Tuning a nanobody against a DUF3710 domain-containing protein

The starting design is a 115-residue nanobody that sits against an acidic surface of a Micrococcaceae DUF3710 domain-containing protein, using CDR2, CDR3 and a little framework. All complexes here are modelled, and every binding outcome is a prediction rather than a measurement.

Target: MLFGRNRHVQTETVVLPEHLRDAEDDPVADQRPEGPFDISEVETHDFSKGYMDLGAIKVPVRKNVSYRLEQEQSKQKVFAVSAVHDNSTLQIQAFAAPRSGGQWEEIRQEMYDQNKSAQGASVTVQEGEFGNELLIRIPAELPDGRKGERIARFIGIDGPRWMIRAMLMGKAAIQKDEADVLYDILKNTVIDRGERPLPARQMLELIPPESVVTAMREAATRRRQQAKQQQPNAQQ

Starting binder: QLQLVESGGGLVQAGGSMRLSCAASRNIEDFTMGWHRQAPGKQRELVAKIVGDLKAYADSVKGRFTISRDNTKNTVYLQMNSLKVEDTAVYYCAAQEYGSNTPYWGQGTQVTVSS

Computed backbone of the complex, before any changes:
């Protein structure tokens, strides 16, 4: 009996066991009313249809979007997944975090302070669909030698024992309508933190199934072959 | 254009069950389908969402409500069990084509849960 065992220990009050408390014990749930989701918030655990399952991150697959795994060459670790649409990019990373939330606010402030002190940089905090976002504009020399800006929009989302950091680049970083497809992807992303103890801010390694790796390799090969077809006769 | 028509709402006693249906005017396979509700004086809120095979629920209804879809009938369902007075609201079916930012909405169906 739940009430009987806890009544005397709590003296003068009745305290329900932690697992019987309502949603007020998960303060970050209200920050994600339409997604992204924690694995415990979804009923379906088979992501073989409509999703690319990278273990800790499960991203929805969308028409006209290319997906790229970001990995460190020397260690062959996959750190992030990038969704590319119309030369705009959404890169998604996930990190271990406290269950109580608040990690994005801390990291956002650190990023703000670091980038605000950089010469020529512009750093703005903006409220977005997922909470406060960070827009960073850094002076840069473009590949053709012209002066320009590199613009990135950082979106952070706290979940139970995890945090997403997403980076929008290209037109989607500054034009809301250009971001629609990428926001759809982010909103329907699922995080599976797992049960292993990890220190806060530890990046979650992505581990794609072999079929996903094979599919992405084949798609990359087709794109290279199409590019060669478009170039073989072009500059004669 | 997509049209959505909800049905199945009405009056039910607390602890009871009810099933809502949402009939779509065309194929919904490439749509995110969902149910939202709006109680008097409150903002509309997501109740349940189905994306491909993924089903997600608001915390307040998890374990009591089940969303499902039948693509051959272009229909989405919301099975509501163990209803509470606080579930009283107008329930709206929503559909959003993949990659779009413009959802289609039904007209809504009233659900009233009496104590």
């Amino acid at each position: 009996m739940l009430f009987g065992r806890n009544r005397h220990v709590q003296t003068e009050t009745v305290v329900l066991p932690e697992h019987l408390r309502d949603a007020e014990d998960d303060p970050v749930a209200d920050q994600r009313p339409e997604g992204p989701f924690d694995i415990s918030e979804v009923e379906t655990h088979d992501f073989s249809k409509g999703y690319m399952d990278l273990g800790a991150i499960k991203v929805p697959v969308r028409k006209n979007v290319s997906y790229r795994l970001e990995q460190e060459q020397s260690k062959q670790k996959v750190f992030a997944v990038s969704a590319v649409h119309d030369n705009s990019t959404l890169q998604i990373q996930a990190f271990a975090a406290p269950r109580s939330g608040g990690q994005w606010e801390e990291i956002r402030q650190e990023m703000y302070d670091q980038n605000k002190s950089a010469q020529g940089a512009s750093v703005t905090v903006q409220e977005g669909e997922f909470g406060n976002e960070l827009l960073i504009r850094i002076p840069a020399e473009l590949p053709d030698g012209r002066k320009g800006e590199r613009i990135a929009r950082f979106i952070g989302i706290d979940g139970p024992r995890w945090m997403i950091r997403a980076m929008l680049m290209g037109k989607a970083a500054i034009q809301k309508d250009e971001a629609d497809v990428l926001y759809d992807i982010l909103k329907n992303t699922v995080i599976d933190r797992g049960e292993r103890p990890l220190p806060a801010r530890q990046m979650l390694e992505l581990i794609p199934p072999e079929s996903v790796v094979t599919a992405m390799r084949e798609a990359a090969t087709r794109r290279r072959q199409q590019a060669k077809q478009q170039q073989p006769n072009a500059q004669q | 254009q997509l049209q959505l028509v909800e049905s199945g709402g009405g009056l039910v006693q607390a602890g009871g069950s009810m099933r809502l249906s949402c009939a779509a005017s065309r194929n919904i396979e490439d749509f995110t389908m969902g149910w939202h509700r709006q109680a008097p004086g409150k903002q509309r809120e997501l109740v349940a969402k189905i994306v491909g095979d993924l089903k997600a629920y608001a915390d307040s209804v998890k374990g009591r409500f089940t969303i499902s879809r039948d693509n051959t009938k272009n229909t989405v369902y919301l099975q509501m069990n163990s209803l509470k007075v606080e579930d009283t609201a107008v329930y709206y079916c929503a559909a959003q084509e993949y990659g779009s930012n413009t959802p289609y909405w039904g007209q809504g169906t009233q659900v009233t849960v009496s104590s």

Numbering is sequential along each chain. In CDR2, the binder's Leu54 rests on target Val42, Phe47 and Tyr51, while its Lys49 and Ala56 meet target Phe37. CDR3 reaches target Arg62, Asp180 and Asp184.

Round 1. K49Y and V51L come together. Binder Lys49 hydrogen-bonds to the target's Asn188 and Glu34 backbone and lies against Phe37, while binder Val51 makes only glancing contact. Applied to the starting design, the pair is predicted to strongly disfavor binding. No reliable pose emerges. Losing the lysine's hydrogen bonds is a plausible cause, but the changes aren't separated.

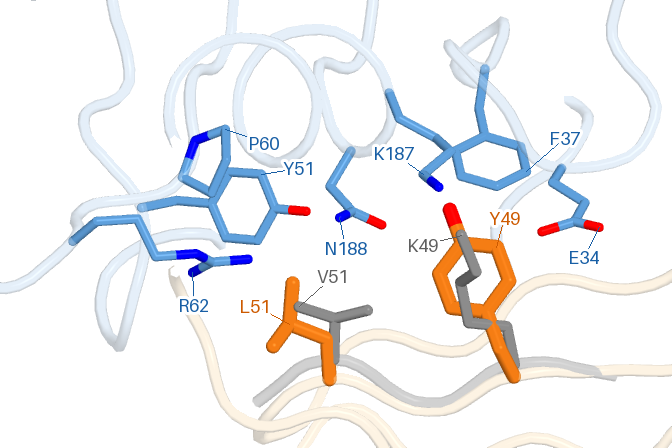
K49Y and V51L laid onto the earlier pose, with old side chains gray, new ones orange and target residues, including Glu34, Phe37 and Asn188, blue. Each close-up shows one of several predicted models, with close polar atoms joined by dashes; the text counts only contacts that most of the models share.

Round 2. Y98R replaces a CDR3 tyrosine that leans on target Arg62. With this change, the binder is expected to grip the target far worse. The model cannot place it confidently, perhaps because two arginines would repel each other there.

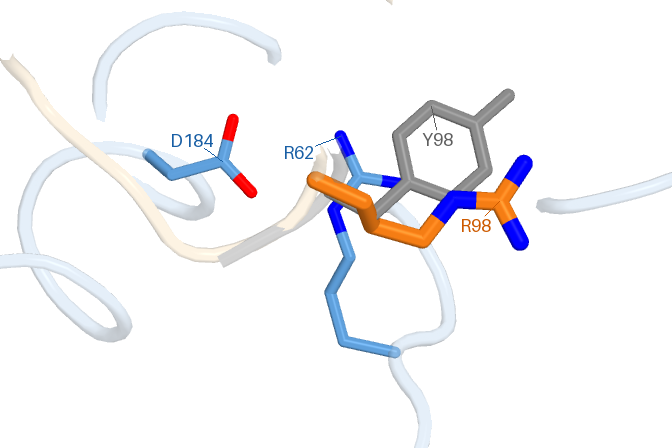
Y98R with target Arg62 and Asp184.

Round 3. Q96R alters a CDR3 glutamine with no consistent target contact. The variant is predicted to bind more tightly than the starting design and becomes the current lead. Arg96 forms a salt bridge with target Glu34, which apparently outweighs sitting near the target's positive Lys187. Binder Leu46 also gains contact with target Phe37, and binder Asn101 with target Tyr183.

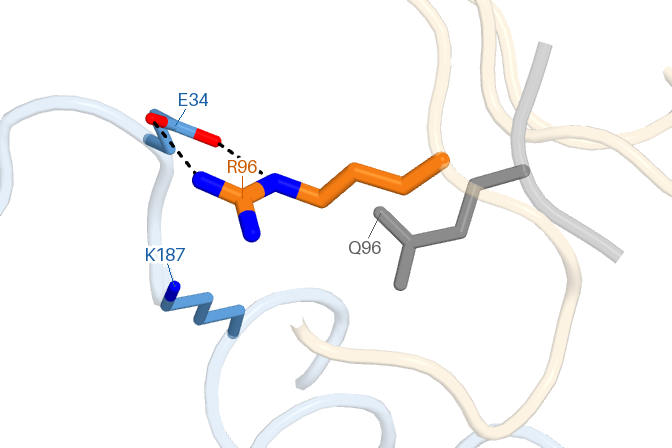
Q96R with target Glu34 and Lys187.

Round 4. G99R adds a side chain where the CDR3 backbone hydrogen-bonds to target Asp184. In the model, this makes the nanobody bind far worse. There is no dependable pose, but a loop lying this close may leave no room for arginine.

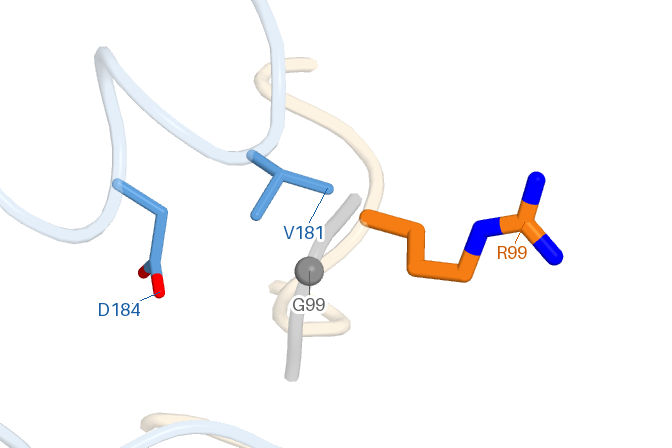
G99R with target Val181 and Asp184.

Round 5. D53S changes a CDR2 aspartate that only brushes the target's His45 and Lys49. The predicted affinity trails that of the current lead by a wide margin. Ser53 grazes target Thr44 and Asp46, and binder Leu46 comes off target Phe37. These small shifts don't readily explain such a drop.

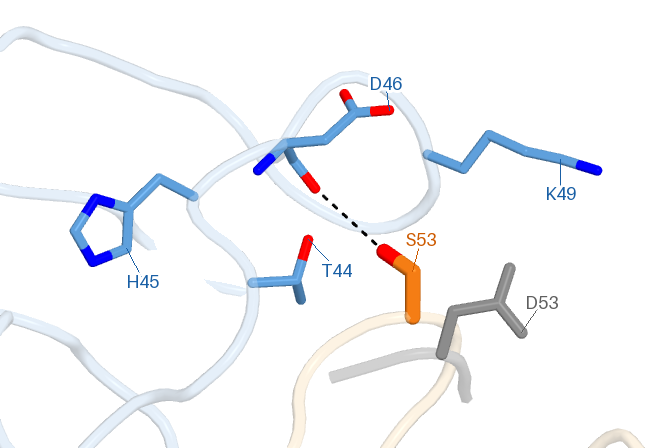
D53S with target Thr44, His45, Asp46 and Lys49.

Round 6. R96K and N101G both fall in CDR3. Arg96 pairs with target Glu34, while Asn101 hydrogen-bonds to target Glu129 and Lys187 and rests on Asp180 and Tyr183. Applied to the current lead, the changes heavily disfavor computed binding. Lys96 loses the salt bridge yet stays near target Lys187, and Gly101 merely skims target Asp180. Other contacts go too, including binder Gly99's bond to target Asp184. Lysine's shorter reach, the missing amide or both could be responsible.

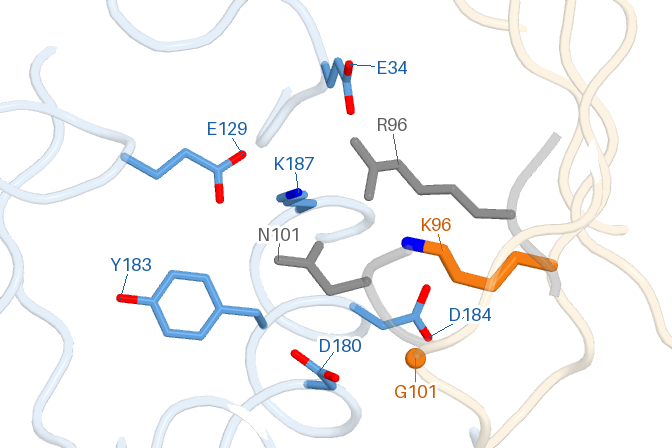
R96K and N101G with target Glu34, Glu129, Asp180, Tyr183 and Lys187.

Round 7. Y98I swaps the ring lying against target Arg62 for a branched aliphatic group. With it, the binder is predicted to grip better, and this becomes the current lead. Ile98 still meets Arg62, though binder Val51 loses contact with target Asn188. A compact, uncharged side chain may fit better along the arginine's hydrocarbon stem.

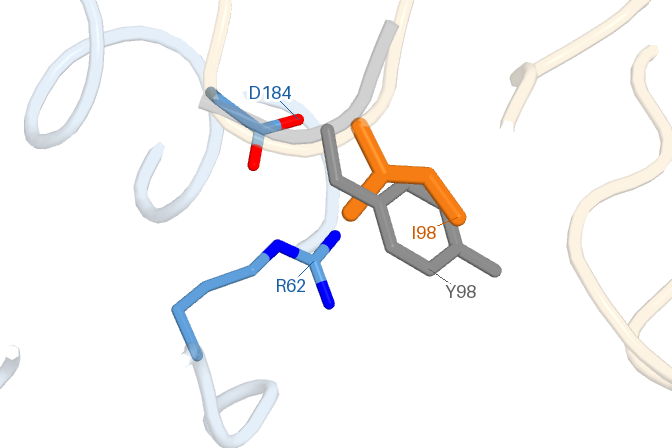
Y98I with target Arg62 and Asp184.

Round 8. G99T puts threonine at the glycine whose backbone bonds to target Asp184. The variant is expected to bind much less tightly than the current lead, and its placement is uncertain. Since arginine fares similarly, this spot probably needs glycine's small size or backbone freedom.

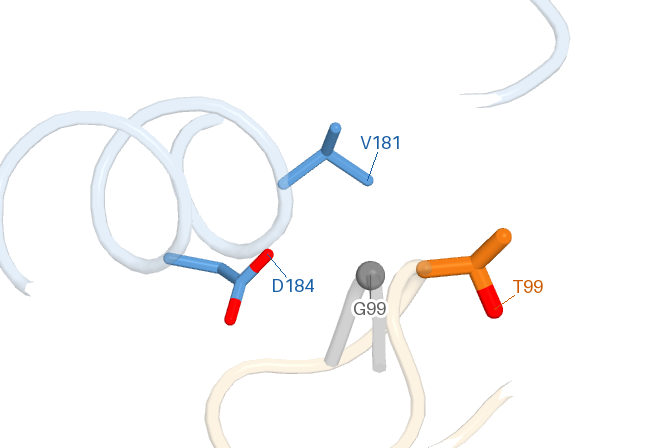
G99T with target Val181 and Asp184.

Round 9. L54H is paired with S100R. Leu54 nestles among target Val42, His45, Phe47 and Tyr51, while Ser100 in CDR3 hardly reaches target Asp180 and Asp184. Together the changes make modelled binding far worse. His54 keeps only Phe47 and Tyr51, and Arg100 stays peripheral. Poorer filling of a hydrophobic patch by polar histidine seems the likelier cause, though neither change is tested alone.

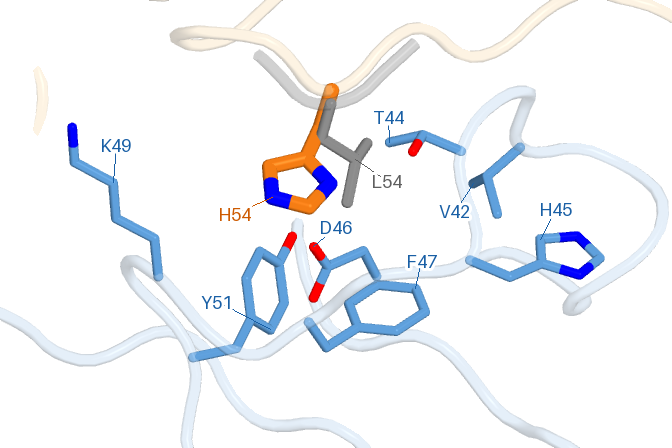
L54H with target Val42, His45, Phe47 and Tyr51.

Round 10. L54W and R96W replace the leucine in that patch and the arginine bridging to target Glu34. The computed affinity falls far short of the current lead's. No trustworthy pose results. Tryptophan may crowd the patch and cannot form the salt bridge, so either change could matter.

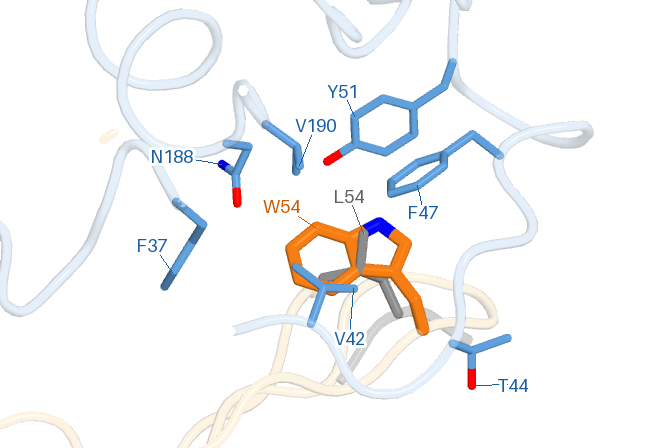
L54W with target Phe37, Val42, Phe47 and Tyr51.

Round 11. Y57F removes the hydroxyl from a CDR2 tyrosine that touches target Glu43 and shares a backbone hydrogen bond with target Glu41. Applied to the current lead, it is predicted to be about neutral and is not kept. Phe57 loses the Glu43 contact but retains the backbone bond, suggesting the hydroxyl adds little.

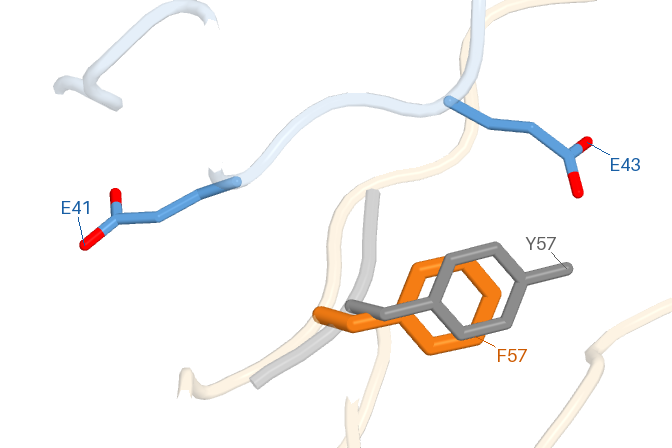
Y57F with target Glu41 and Glu43.

Round 12. K49G comes with N101Q. Binder Lys49 engages target Glu34, Phe37 and Asn188, and binder Asn101 bonds to target Glu129 and Lys187. With both changes, the modelled grip is far worse, and no convincing pose is found. Glycine removes the lysine's bonding group and glutamine may overshoot the asparagine's partners, but their shares are unknown.

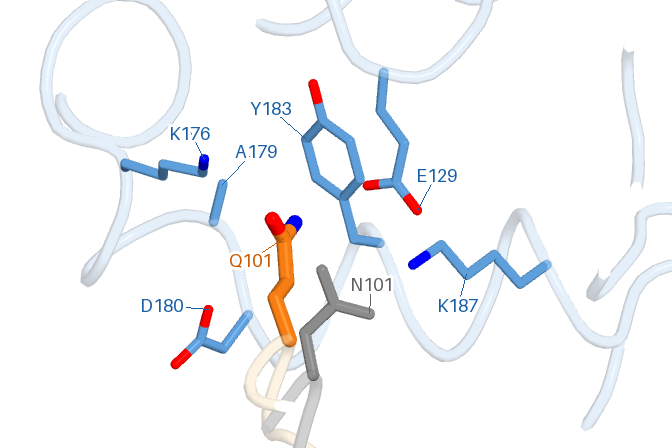
N101Q with target Glu129, Asp180, Tyr183 and Lys187.

Round 13. M33V and S100K alter a CDR1 methionine with no regular target contact and the serine skirting target Asp180 and Asp184. This variant is predicted to bind more tightly than the current lead and replaces it. Val33 still lacks steady contact and Lys100 only grazes the aspartates, but binder Arg96 gains a salt bridge to target Asp184. Added positive charge or a subtle loop shift might help, and neither change can claim the credit alone.

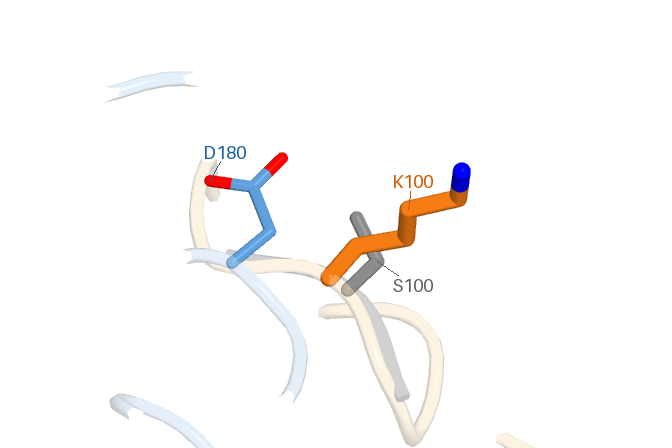
S100K with target Asp180.

Round 14. K55Y accompanies I98R. Lys55 in CDR2 lies against target Glu43 and pairs with its backbone, while Ile98 rests on target Arg62. The changes make predicted binding far worse. Tyr55 keeps only the backbone bond, Arg98 presses positive charge against Arg62, and binder Leu46 leaves target Glu34. Repulsion would agree with round 2, though removing a lysine beside a glutamate may also hurt.

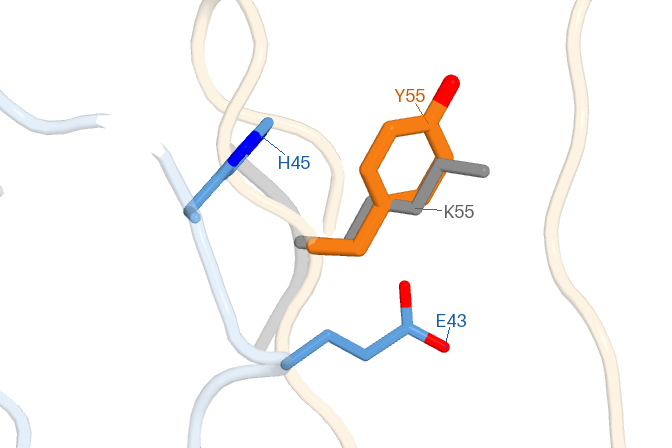
K55Y with target Glu43 and His45.

Round 15. D53Q puts a longer, neutral side chain at the aspartate lightly touching target His45. The expected affinity lags far behind the current lead's. Gln53 brushes target Thr44, binder Ala56 picks up target Val42, and binder Leu54 loses target His45. Given the serine result, aspartate may support CDR2's shape, but the contacts don't establish this.

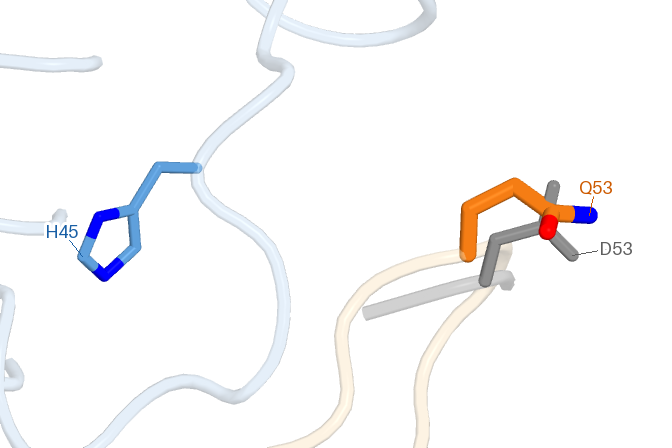
D53Q with target His45.

The best design is the round 13 variant, carrying M33V, Q96R, Y98I and S100K. It is predicted to bind far better than the start, with a confidently modelled interface.

Final binder: QLQLVESGGGLVQAGGSMRLSCAASRNIEDFTVGWHRQAPGKQRELVAKIVGDLKAYADSVKGRFTISRDNTKNTVYLQMNSLKVEDTAVYYCAAREIGKNTPYWGQGTQVTVSS

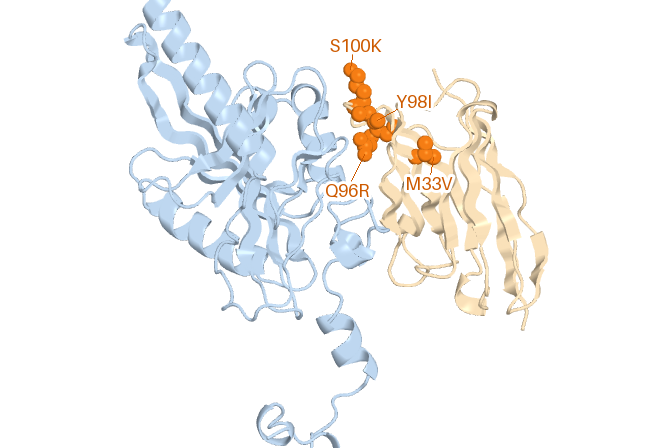
The final complex, with the target pale blue, the binder pale orange and the side chains changed from the start as orange spheres.

So what does this target want? The predictions favor a CDR2 with leucine at 54 for the hydrophobic patch around target Phe47, lysine at 49 for target Glu34, Phe37 and Asn188, and backbone pairing from 55 and 57 to target Glu43 and Glu41. Binder position 57 accepts tyrosine or phenylalanine. In CDR3, they favor arginine at 96 bridging target Glu34 and Asp184, a compact hydrophobe at 98, glycine at 99 and a hydrogen-bonding asparagine at 101. The preferences at 49, 54 and 101 rest on contacts and paired changes, so hold them more loosely. The predictions argue against replacing binder Asp53, adding a side chain at 99 or putting positive charge opposite target Arg62, however acidic the rest of the surface is.